# Side-chain substitutions in a nanobody against a RelE/ParE family toxin

The target was a type II toxin-antitoxin system RelE/ParE family toxin from Micrococcales.

Target sequence: MTSRRADHDIESAVDHYLDEGAHAAALDFVDAIDDARSLISAHPTLGSARFAVETGIDGLRSLALRRFPFVVLYTDDTDAMRVHRVLHTSRDLPVEFSGA

Starting nanobody (VHH), numbered sequentially rather than by an antibody scheme: QLQLVESGGGLVQPGGSLRLSCAASGFKFSKYSMAWVRQPHGKGLEYIAQIYRWKDLLYYSDSVKGRFTISRDNAKNTLYLQMNSLKPEDTAMYYCAKSQGPTSSSSSYKGQGTQVTVSS

A model of the two together, with the target as the first chain:
């Protein structure tokens, strides 16, 4: 499942592609996010744990999105695999995730 | 073999309605986001409506918002476009298009199209 903040991240990225006239990329981006969600559900430990250290958030993992410069930040919670953020890799991800 | 076959076009008066269909085969339809794209004669392609496979996310261009409705039926492998309040500027060839998928290197695939002509 995806958080409200992650949904907003995804919608903002789609809006950006549409504003640039990159309509095919917008279609492919959403498909890539959904594929990544399925992949982390099947393989919860696939993503890197390095941001857990940097953010101090236990269990936080990150998976780079194929063909797009975005990272999916997620945890494997007891009730569901939860996507918290979808952030552009050019940002300082530990700062952006922590709300600073 | 991957196929997208558009139908439902025709000649209609301003203010009329049409329903376009796109029959898909040769791929897992539910695994892909889909779009309607149109091309007026002598002009470029315009993406007018998109339906994403995820979260019921939809997009409409400003030129059709409020008048057109995109929908899909995954059980029938079919994409739809309900077009209401048609205007002469909606005259175009209409195509459905599929997202590329994770392994493709080419642009979105589209069918051969169906002509919509709106004139009095």
């Amino acid at each position: 499942m995806t958080s409200r903040r992650a949904d907003h991240d995804i919608e903002s990225a789609v809006d950006h592609y549409l504003d640039e006239g990159a309509h095919a990329a917008a279609l492919d981006f959403v498909d890539a996010i959904d594929d990544a969600r399925s992949l982390i559900s099947a393989h919860p430990t696939l993503g890197s744990a390095r941001f857990a250290v940097e953010t101090g958030i236990d269990g936080l993992r990150s998976l780079a999105l194929r063909r797009f410069p975005f990272v999916v930040l997620y945890t494997d919670d007891t009730d569901a695999m939860r996507v918290h953020r979808v952030l552009h890799t050019s940002r300082d991800l530990p700062v952006e995730f922590s709300g600073a | 073999q991957l196929q997208l076959v558009e139908s439902g076009g025709g000649l209609v008066q301003p203010g009329g309605s049409l329903r376009l269909s796109c029959a898909a085969s040769g791929f897992k339809f539910s695994k892909y986001s889909m779009a309607w794209v149109r091309q007026p004669h002598g002009k470029g392609l315009e993406y007018i409506a998109q339906i994403y496979r995820w979260k019921d996310l939809l997009y409409y261009s400003d030129s059709v918002k409020g008048r057109f409705t995109i929908s899909r039926d995954n059980a029938k492998n079919t994409l739809y476009l309900q077009m209401n309040s048609l205007k002469p500027e909606d005259t175009a060839m209409y195509y459905c298009a599929k997202s590329q998928g994770p392994t493709s290197s080419s642009s979105s695939y589209k069918g051969q199209g169906t002509q919509v002509t709106v004139s009095s």

All structures and changes in binding were predicted by computation, and none was checked by experiment.

Step 1. With the starting nanobody as the parent, Ser33Gln lengthened a side chain in the first binding loop, CDR1. The serine lay against target Leu27 and formed hydrogen bonds with target Asp31, one involving the backbone. In the prediction, the mutation seemed to diminish affinity. The variant could not be placed reliably on the target, so its contacts were unknown. Glutamine can also form hydrogen bonds, but it may have been too long for a site so close to the target helix. Ser33 was retained.

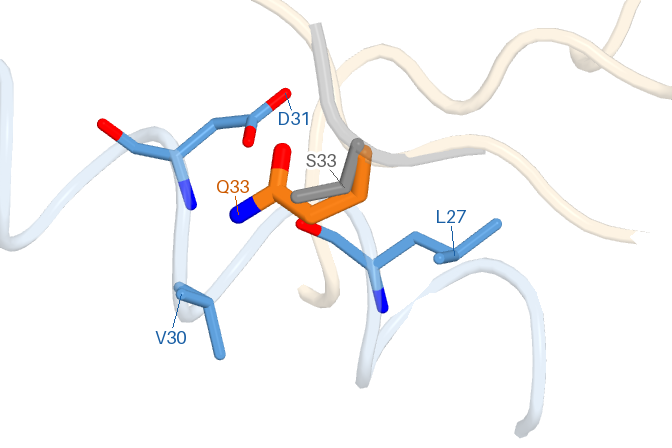
Ser33Gln laid onto the parent's pose, with the old side chain in gray, the new one in orange and target Leu27, Val30 and Asp31 in blue. The close-ups each come from a single predicted structure, whose polar contacts are dashed; the discussion ignores those that don't recur across predictions.

Step 2. Trp54Asp replaced a large aromatic residue in the second loop, CDR2, with a small acid. The tryptophan rested on target Ile10 and Val30. What the mutation did, in essence, was reduce predicted binding, and it was discarded. No dependable model of the complex emerged. A carboxylate was probably a poor substitute for an indole ring beside two hydrophobic residues, since burying a charge is costly.

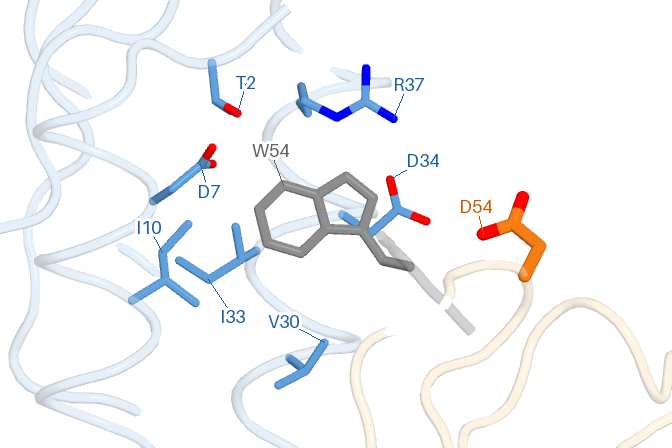
Trp54Asp superimposed on the parent's pose, with target residues including Ile10, Val30, Asp34 and Arg37.

Step 3. Ser33Asp put a negative charge in place of the serine that touched target Leu27 and hydrogen-bonded to target Asp31. The mutation was expected to weaken binding, so the parent stood. The bound arrangement was uncertain, but replacing a hydroxyl donor with an acid could have turned a hydrogen bond into repulsion. Like glutamine, aspartate may also have been too large.

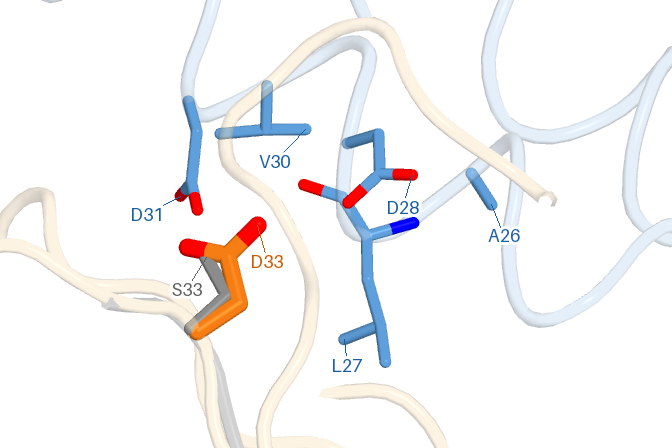
Ser33Asp laid onto the parent's pose near target Leu27, Asp28, Val30 and Asp31.

Step 4. Gln50Trp introduced a bulky ring on the strand leading into CDR2, where the glutamine contacted target Leu27. Applied to this parent, it yielded a looser predicted binder and was set aside. The calculation did not settle on an orientation for the variant. Although tryptophan often pairs well with leucine, its rigid ring may not have fitted the space occupied by a slender, flexible glutamine.

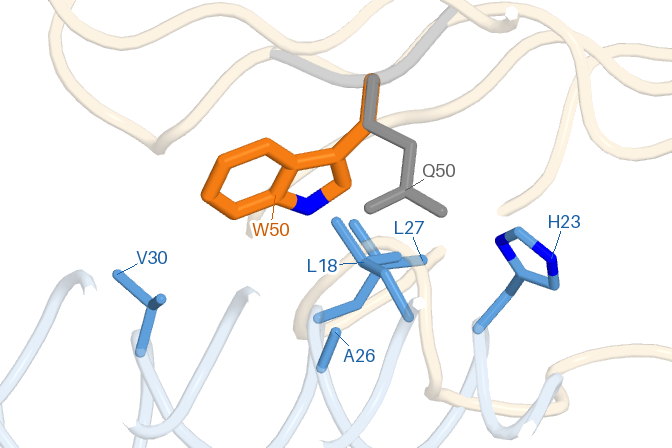
Gln50Trp overlaid on the parent's pose beside target Leu18, His23, Ala26, Leu27 and Val30.

Step 5. Tyr52Ile altered a CDR2 residue whose ring lay across target Val14, Ala26, Leu27 and Val30. In a word, the predicted result was worse, and the tyrosine stayed. No new contacts could be assigned with confidence. Hydrophobic character alone was apparently insufficient for this nonpolar patch, perhaps because isoleucine branches next to the backbone and fitted awkwardly.

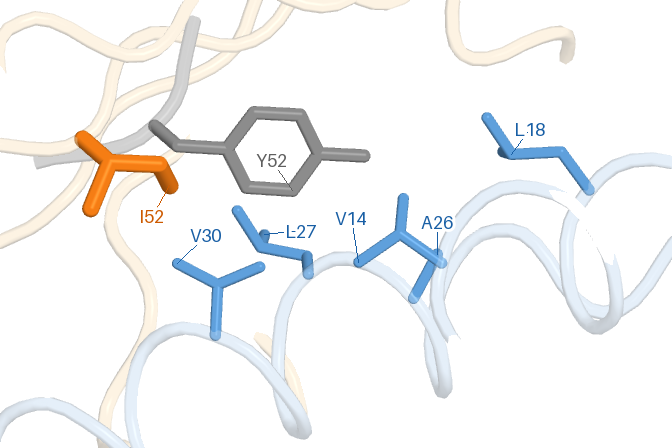
Tyr52Ile with target Val14, Leu18, Ala26, Leu27 and Val30.

Step 6. Tyr52Leu exchanged the same ring, with its contacts to target Val14, Ala26, Leu27 and Val30, for a side chain that branches one carbon farther out than isoleucine. It seemed to lower the computed affinity and was not kept. The complex was again poorly defined. Together, the two variants suggested that a branched aliphatic shape did not suit this position.

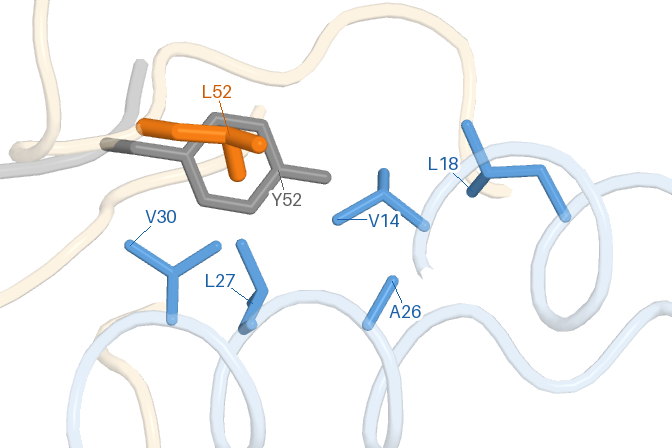
Tyr52Leu beside target Val14, Leu18, Ala26, Leu27 and Val30.

Step 7. Ala35Phe enlarged a framework residue just after CDR1, where the alanine only grazed target Leu27. Its basic effect was to reduce modelled binding, and the parent was unchanged. The variant had no trustworthy bound structure. Any gap beside the alanine was probably too small for a phenyl ring, which could have crowded either the target or neighboring binder residues.

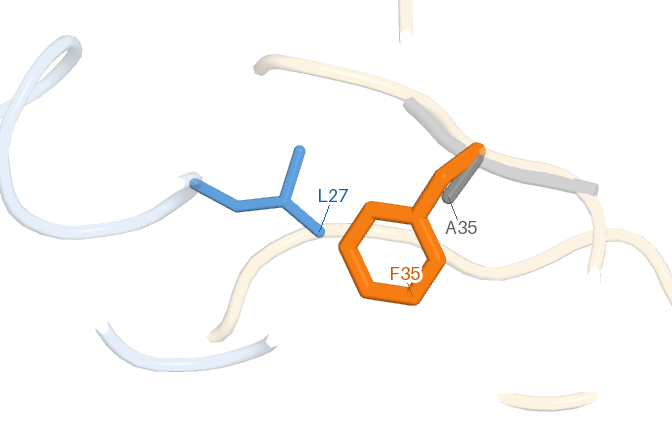
Ala35Phe laid onto the parent's pose next to target Leu27.

Step 8. Tyr59Leu removed an aromatic ring from the strand following CDR2, where it leaned on target Leu18 and His23. Binding was expected to weaken, and Tyr59 was kept. The position of the leucine against the target remained unclear. A flat tyrosine ring may have spanned the aliphatic Leu18 and the imidazole of His23 in a way that a shorter side chain could not.

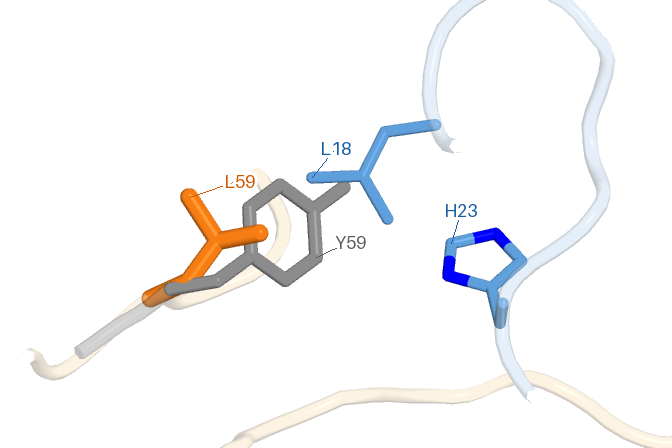
Tyr59Leu with target Leu18 and His23.

Step 9. Tyr52Ser put a small polar residue in place of the ring that covered target Val14, Ala26, Leu27 and Val30. Made in this parent, it yielded a tighter predicted binder, which became the new parent. The serine itself scarcely reached target Val30 and Asp34, but the nanobody shifted on the target. Binder Ala35 now packed against target Leu27, binder Tyr47 met target Leu18, and binder Gln50 hydrogen-bonded to the backbone of target Ala26. In exchange, binder Ser33 and Trp54 lost their packing against target Leu27 and Ile10, respectively, and binder Lys55 lost its hydrogen bond to target Thr2. A small, unbranched residue probably allowed a better overall seating that tyrosine, isoleucine and leucine obstructed.

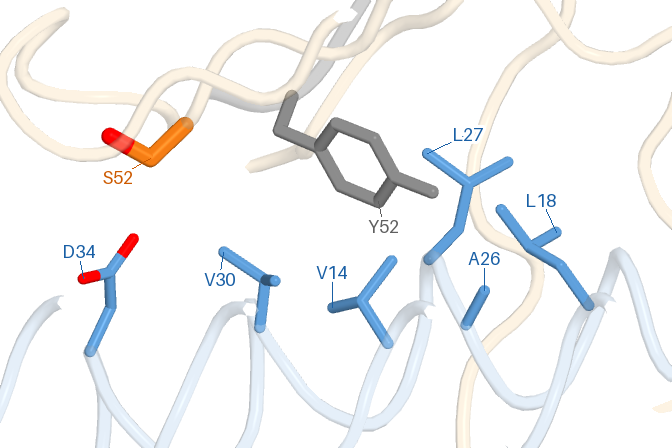
Tyr52Ser with target Val14, Leu18, Ala26, Leu27, Val30 and Asp34.

Step 10. Ala35Val added two methyl groups to the alanine that now sat against target Leu27. Put briefly, predicted binding was far worse, and the alanine was retained. No reliable binding geometry was found. With both valine and phenylalanine disfavored, though in different parents, the likely explanation was that this site had room for little more than a methyl group.

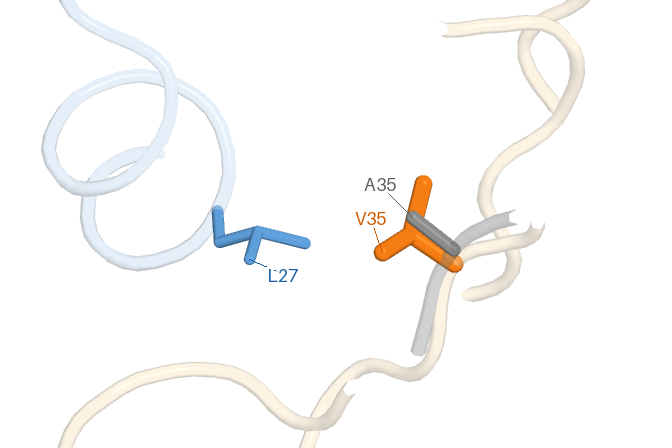
Ala35Val next to target Leu27.

Step 11. Leu57Phe placed an aromatic ring at the end of CDR2, where the leucine contacted target Ile10 and Val30 in the shifted complex. The mutation appeared to enhance predicted affinity and was carried forward. Phenylalanine kept both contacts and also reached target Glu11 and Val14. Elsewhere, binder Tyr47 gained packing against target Leu27, while binder Lys65 lost a salt bridge to target Glu11. The broader ring presumably covered enough additional nonpolar surface on the target helices to outweigh that loss.

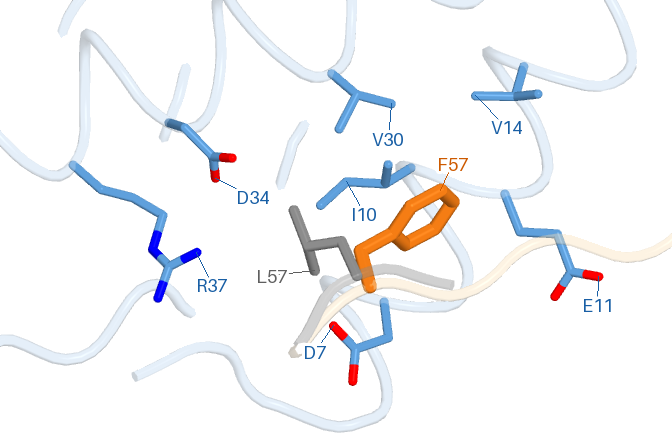
Leu57Phe among target residues including Ile10, Glu11, Val14 and Val30.

Step 12. Asp56Pro replaced a CDR2 acid that formed a salt bridge with target Arg37 but also lay near the like charge of target Asp34. What it did, essentially, was reduce computed binding sharply, so Asp56 remained. The variant could not be positioned with any certainty. Relief from repulsion may have been outweighed by loss of the salt bridge, or proline may have distorted the loop by restricting its backbone. This one mutation could not separate those effects.

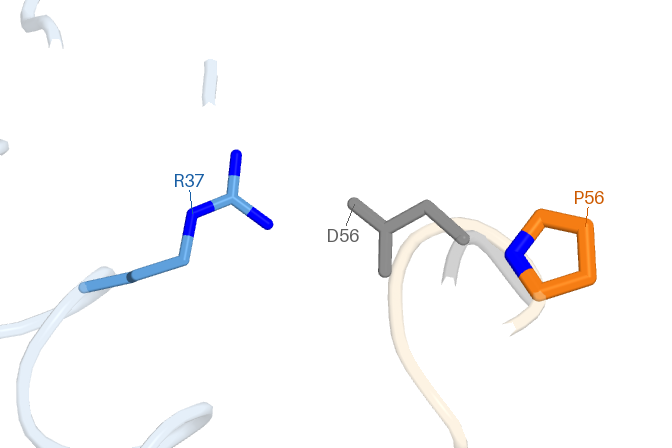
Asp56Pro beside target Arg37.

Step 13. Phe57Lys substituted a flexible, positively charged chain for the ring that touched target Ile10, Glu11, Val14 and Val30. It was expected to weaken binding greatly, and the phenylalanine was kept. Lysine might in principle have paired with Glu11, but there was no credible structure to support this. The preference for phenylalanine over both leucine and lysine suggested that broad hydrophobic coverage mattered most here.

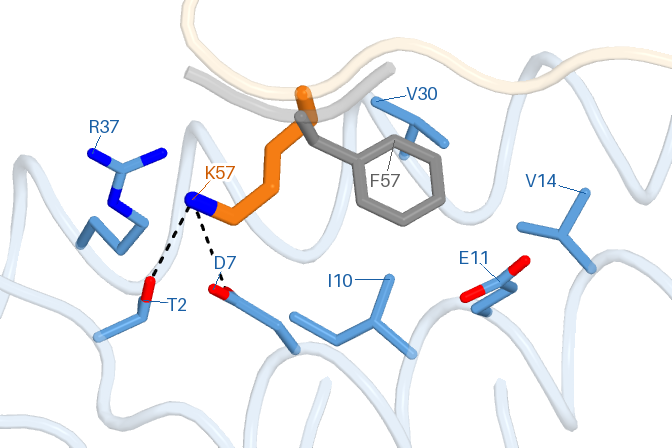
Phe57Lys with target residues including Asp7, Ile10, Glu11, Val14 and Val30.

Step 14. Arg53His changed a CDR2 residue that made salt bridges to target Asp31, Asp34 and Asp35. The arginine also packed against Asp34 and hydrogen-bonded to the backbone of Asp31. Applied to this parent, the mutation gave a much looser predicted binder and was dropped. Histidine still touched target Asp34 and made a backbone hydrogen bond with it, but the salt bridges were gone. Being shorter and mostly uncharged at neutral pH, it was probably unable to complement this acidic stretch of helix.

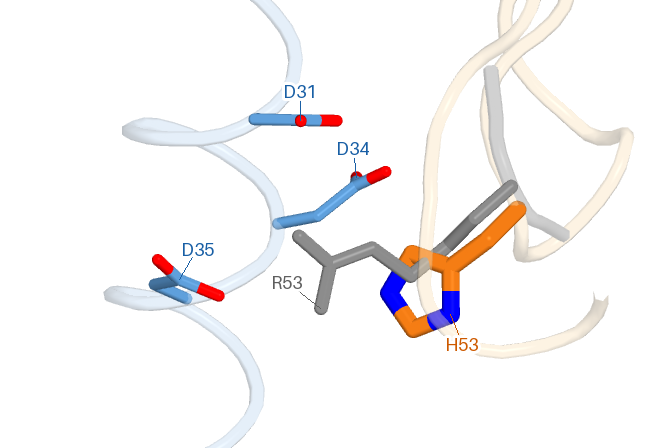
Arg53His with target Asp31, Asp34 and Asp35.

Step 15. Ser52Thr added a methyl group to the serine, which made only glancing contact with target Val30 and Asp34. In short, the predicted outcome was far worse, and Ser52 stayed. The modelled complex was too uncertain to reveal new contacts. Because threonine retains a hydroxyl, its branch was the likely cause, either crowding the interface or altering the shape of the loop.

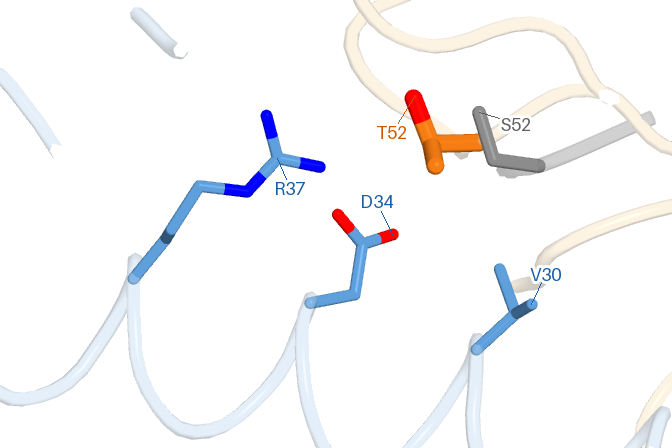
Ser52Thr near target Val30, Asp34 and Arg37.

Step 16. Ser108Leu introduced a larger, nonpolar side chain late in the third loop, CDR3, where the serine just brushed target Leu27. It seemed to enhance modelled affinity greatly, and the variant became the parent. The leucine settled against target His23 and Ala24. Binder Ser99 gained contact with target Ala24 and switched its hydrogen bond from target Asp31 to Asp28, while binder Pro102 reached Arg67 in a target loop. Binder Tyr47 lost its packing against target Leu27, and binder Gln100 lost its backbone hydrogen bond to target Asp28. The leucine probably anchored CDR3 on an underused surface, although the accompanying changes along the loop may also have contributed.

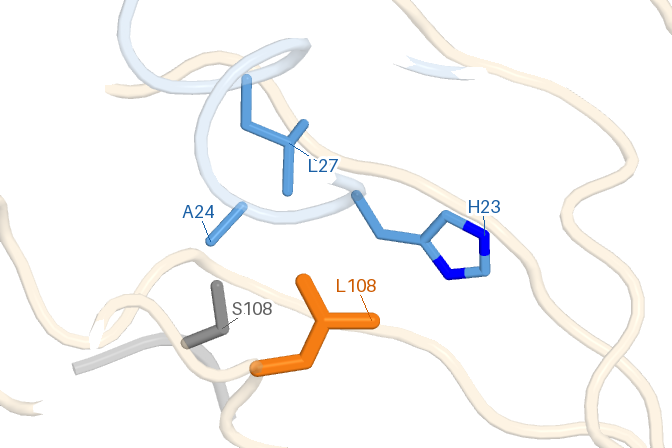
Ser108Leu with target His23, Ala24 and Leu27.

Step 17. Ser52Ile put a branched hydrophobic residue in place of the serine lying at the fringe of target Val30 and Asp34. It was expected to weaken binding severely and was not adopted. No well-defined complex was obtained. The result agreed with the other substitutions at this position, suggesting that branched side chains interfered with the fit that serine permitted.

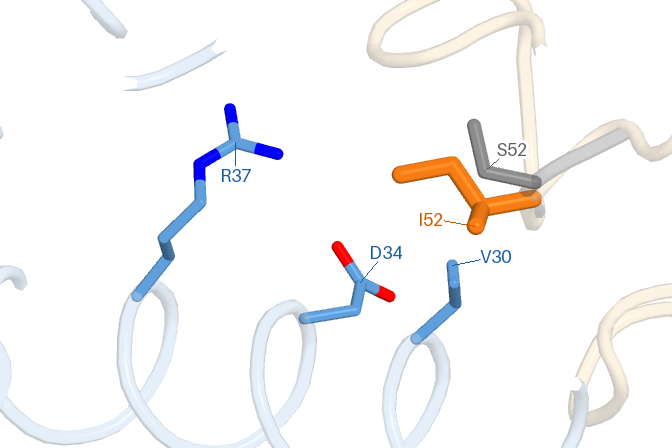
Ser52Ile near target Val30, Asp34 and Arg37.

The best design overall was Tyr52Ser/Leu57Phe/Ser108Leu. It was predicted to bind far better than the starting nanobody, and its interface was modelled with confidence.

Final sequence: QLQLVESGGGLVQPGGSLRLSCAASGFKFSKYSMAWVRQPHGKGLEYIAQISRWKDFLYYSDSVKGRFTISRDNAKNTLYLQMNSLKPEDTAMYYCAKSQGPTSSSSLYKGQGTQVTVSS

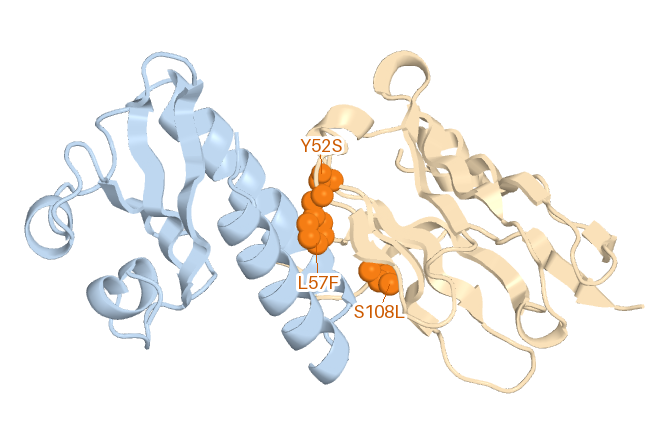
The whole final complex, with the target in pale blue, the binder in pale orange and the side chains changed by Tyr52Ser/Leu57Phe/Ser108Leu as orange spheres.

Taken together, the predictions favored a binder that covered the nonpolar face of the target helices and matched the charges beside it. Coverage came from an aromatic Phe57 over target Ile10, Val14 and Val30, from Tyr59 over target Val14 and Leu18, and from a hydrophobic Leu108 against target His23 and Ala24. Binder Tyr47, Ser99 and Pro102 added contacts but were never varied. On the charged side, a long, cationic Arg53 engaged target Asp31, Asp34 and Asp35, and binder Asp56 paired with target Arg37. Binder Trp54, preferred to aspartate in the starting design, finally lay against target Asp34 and Arg37.

Near target Leu27 and Val30, the predictions favored small or slender binder residues: serine at 33 and 52, alanine at 35 and glutamine at 50. The changes to avoid were added bulk at 33, 35 or 50, branching at 52, an acid at 33 or 54, histidine at 53, proline at 56, lysine at 57 and leucine at 59. The preferred surface was thus compact at its center, with large hydrophobic side chains and complementary charges around it.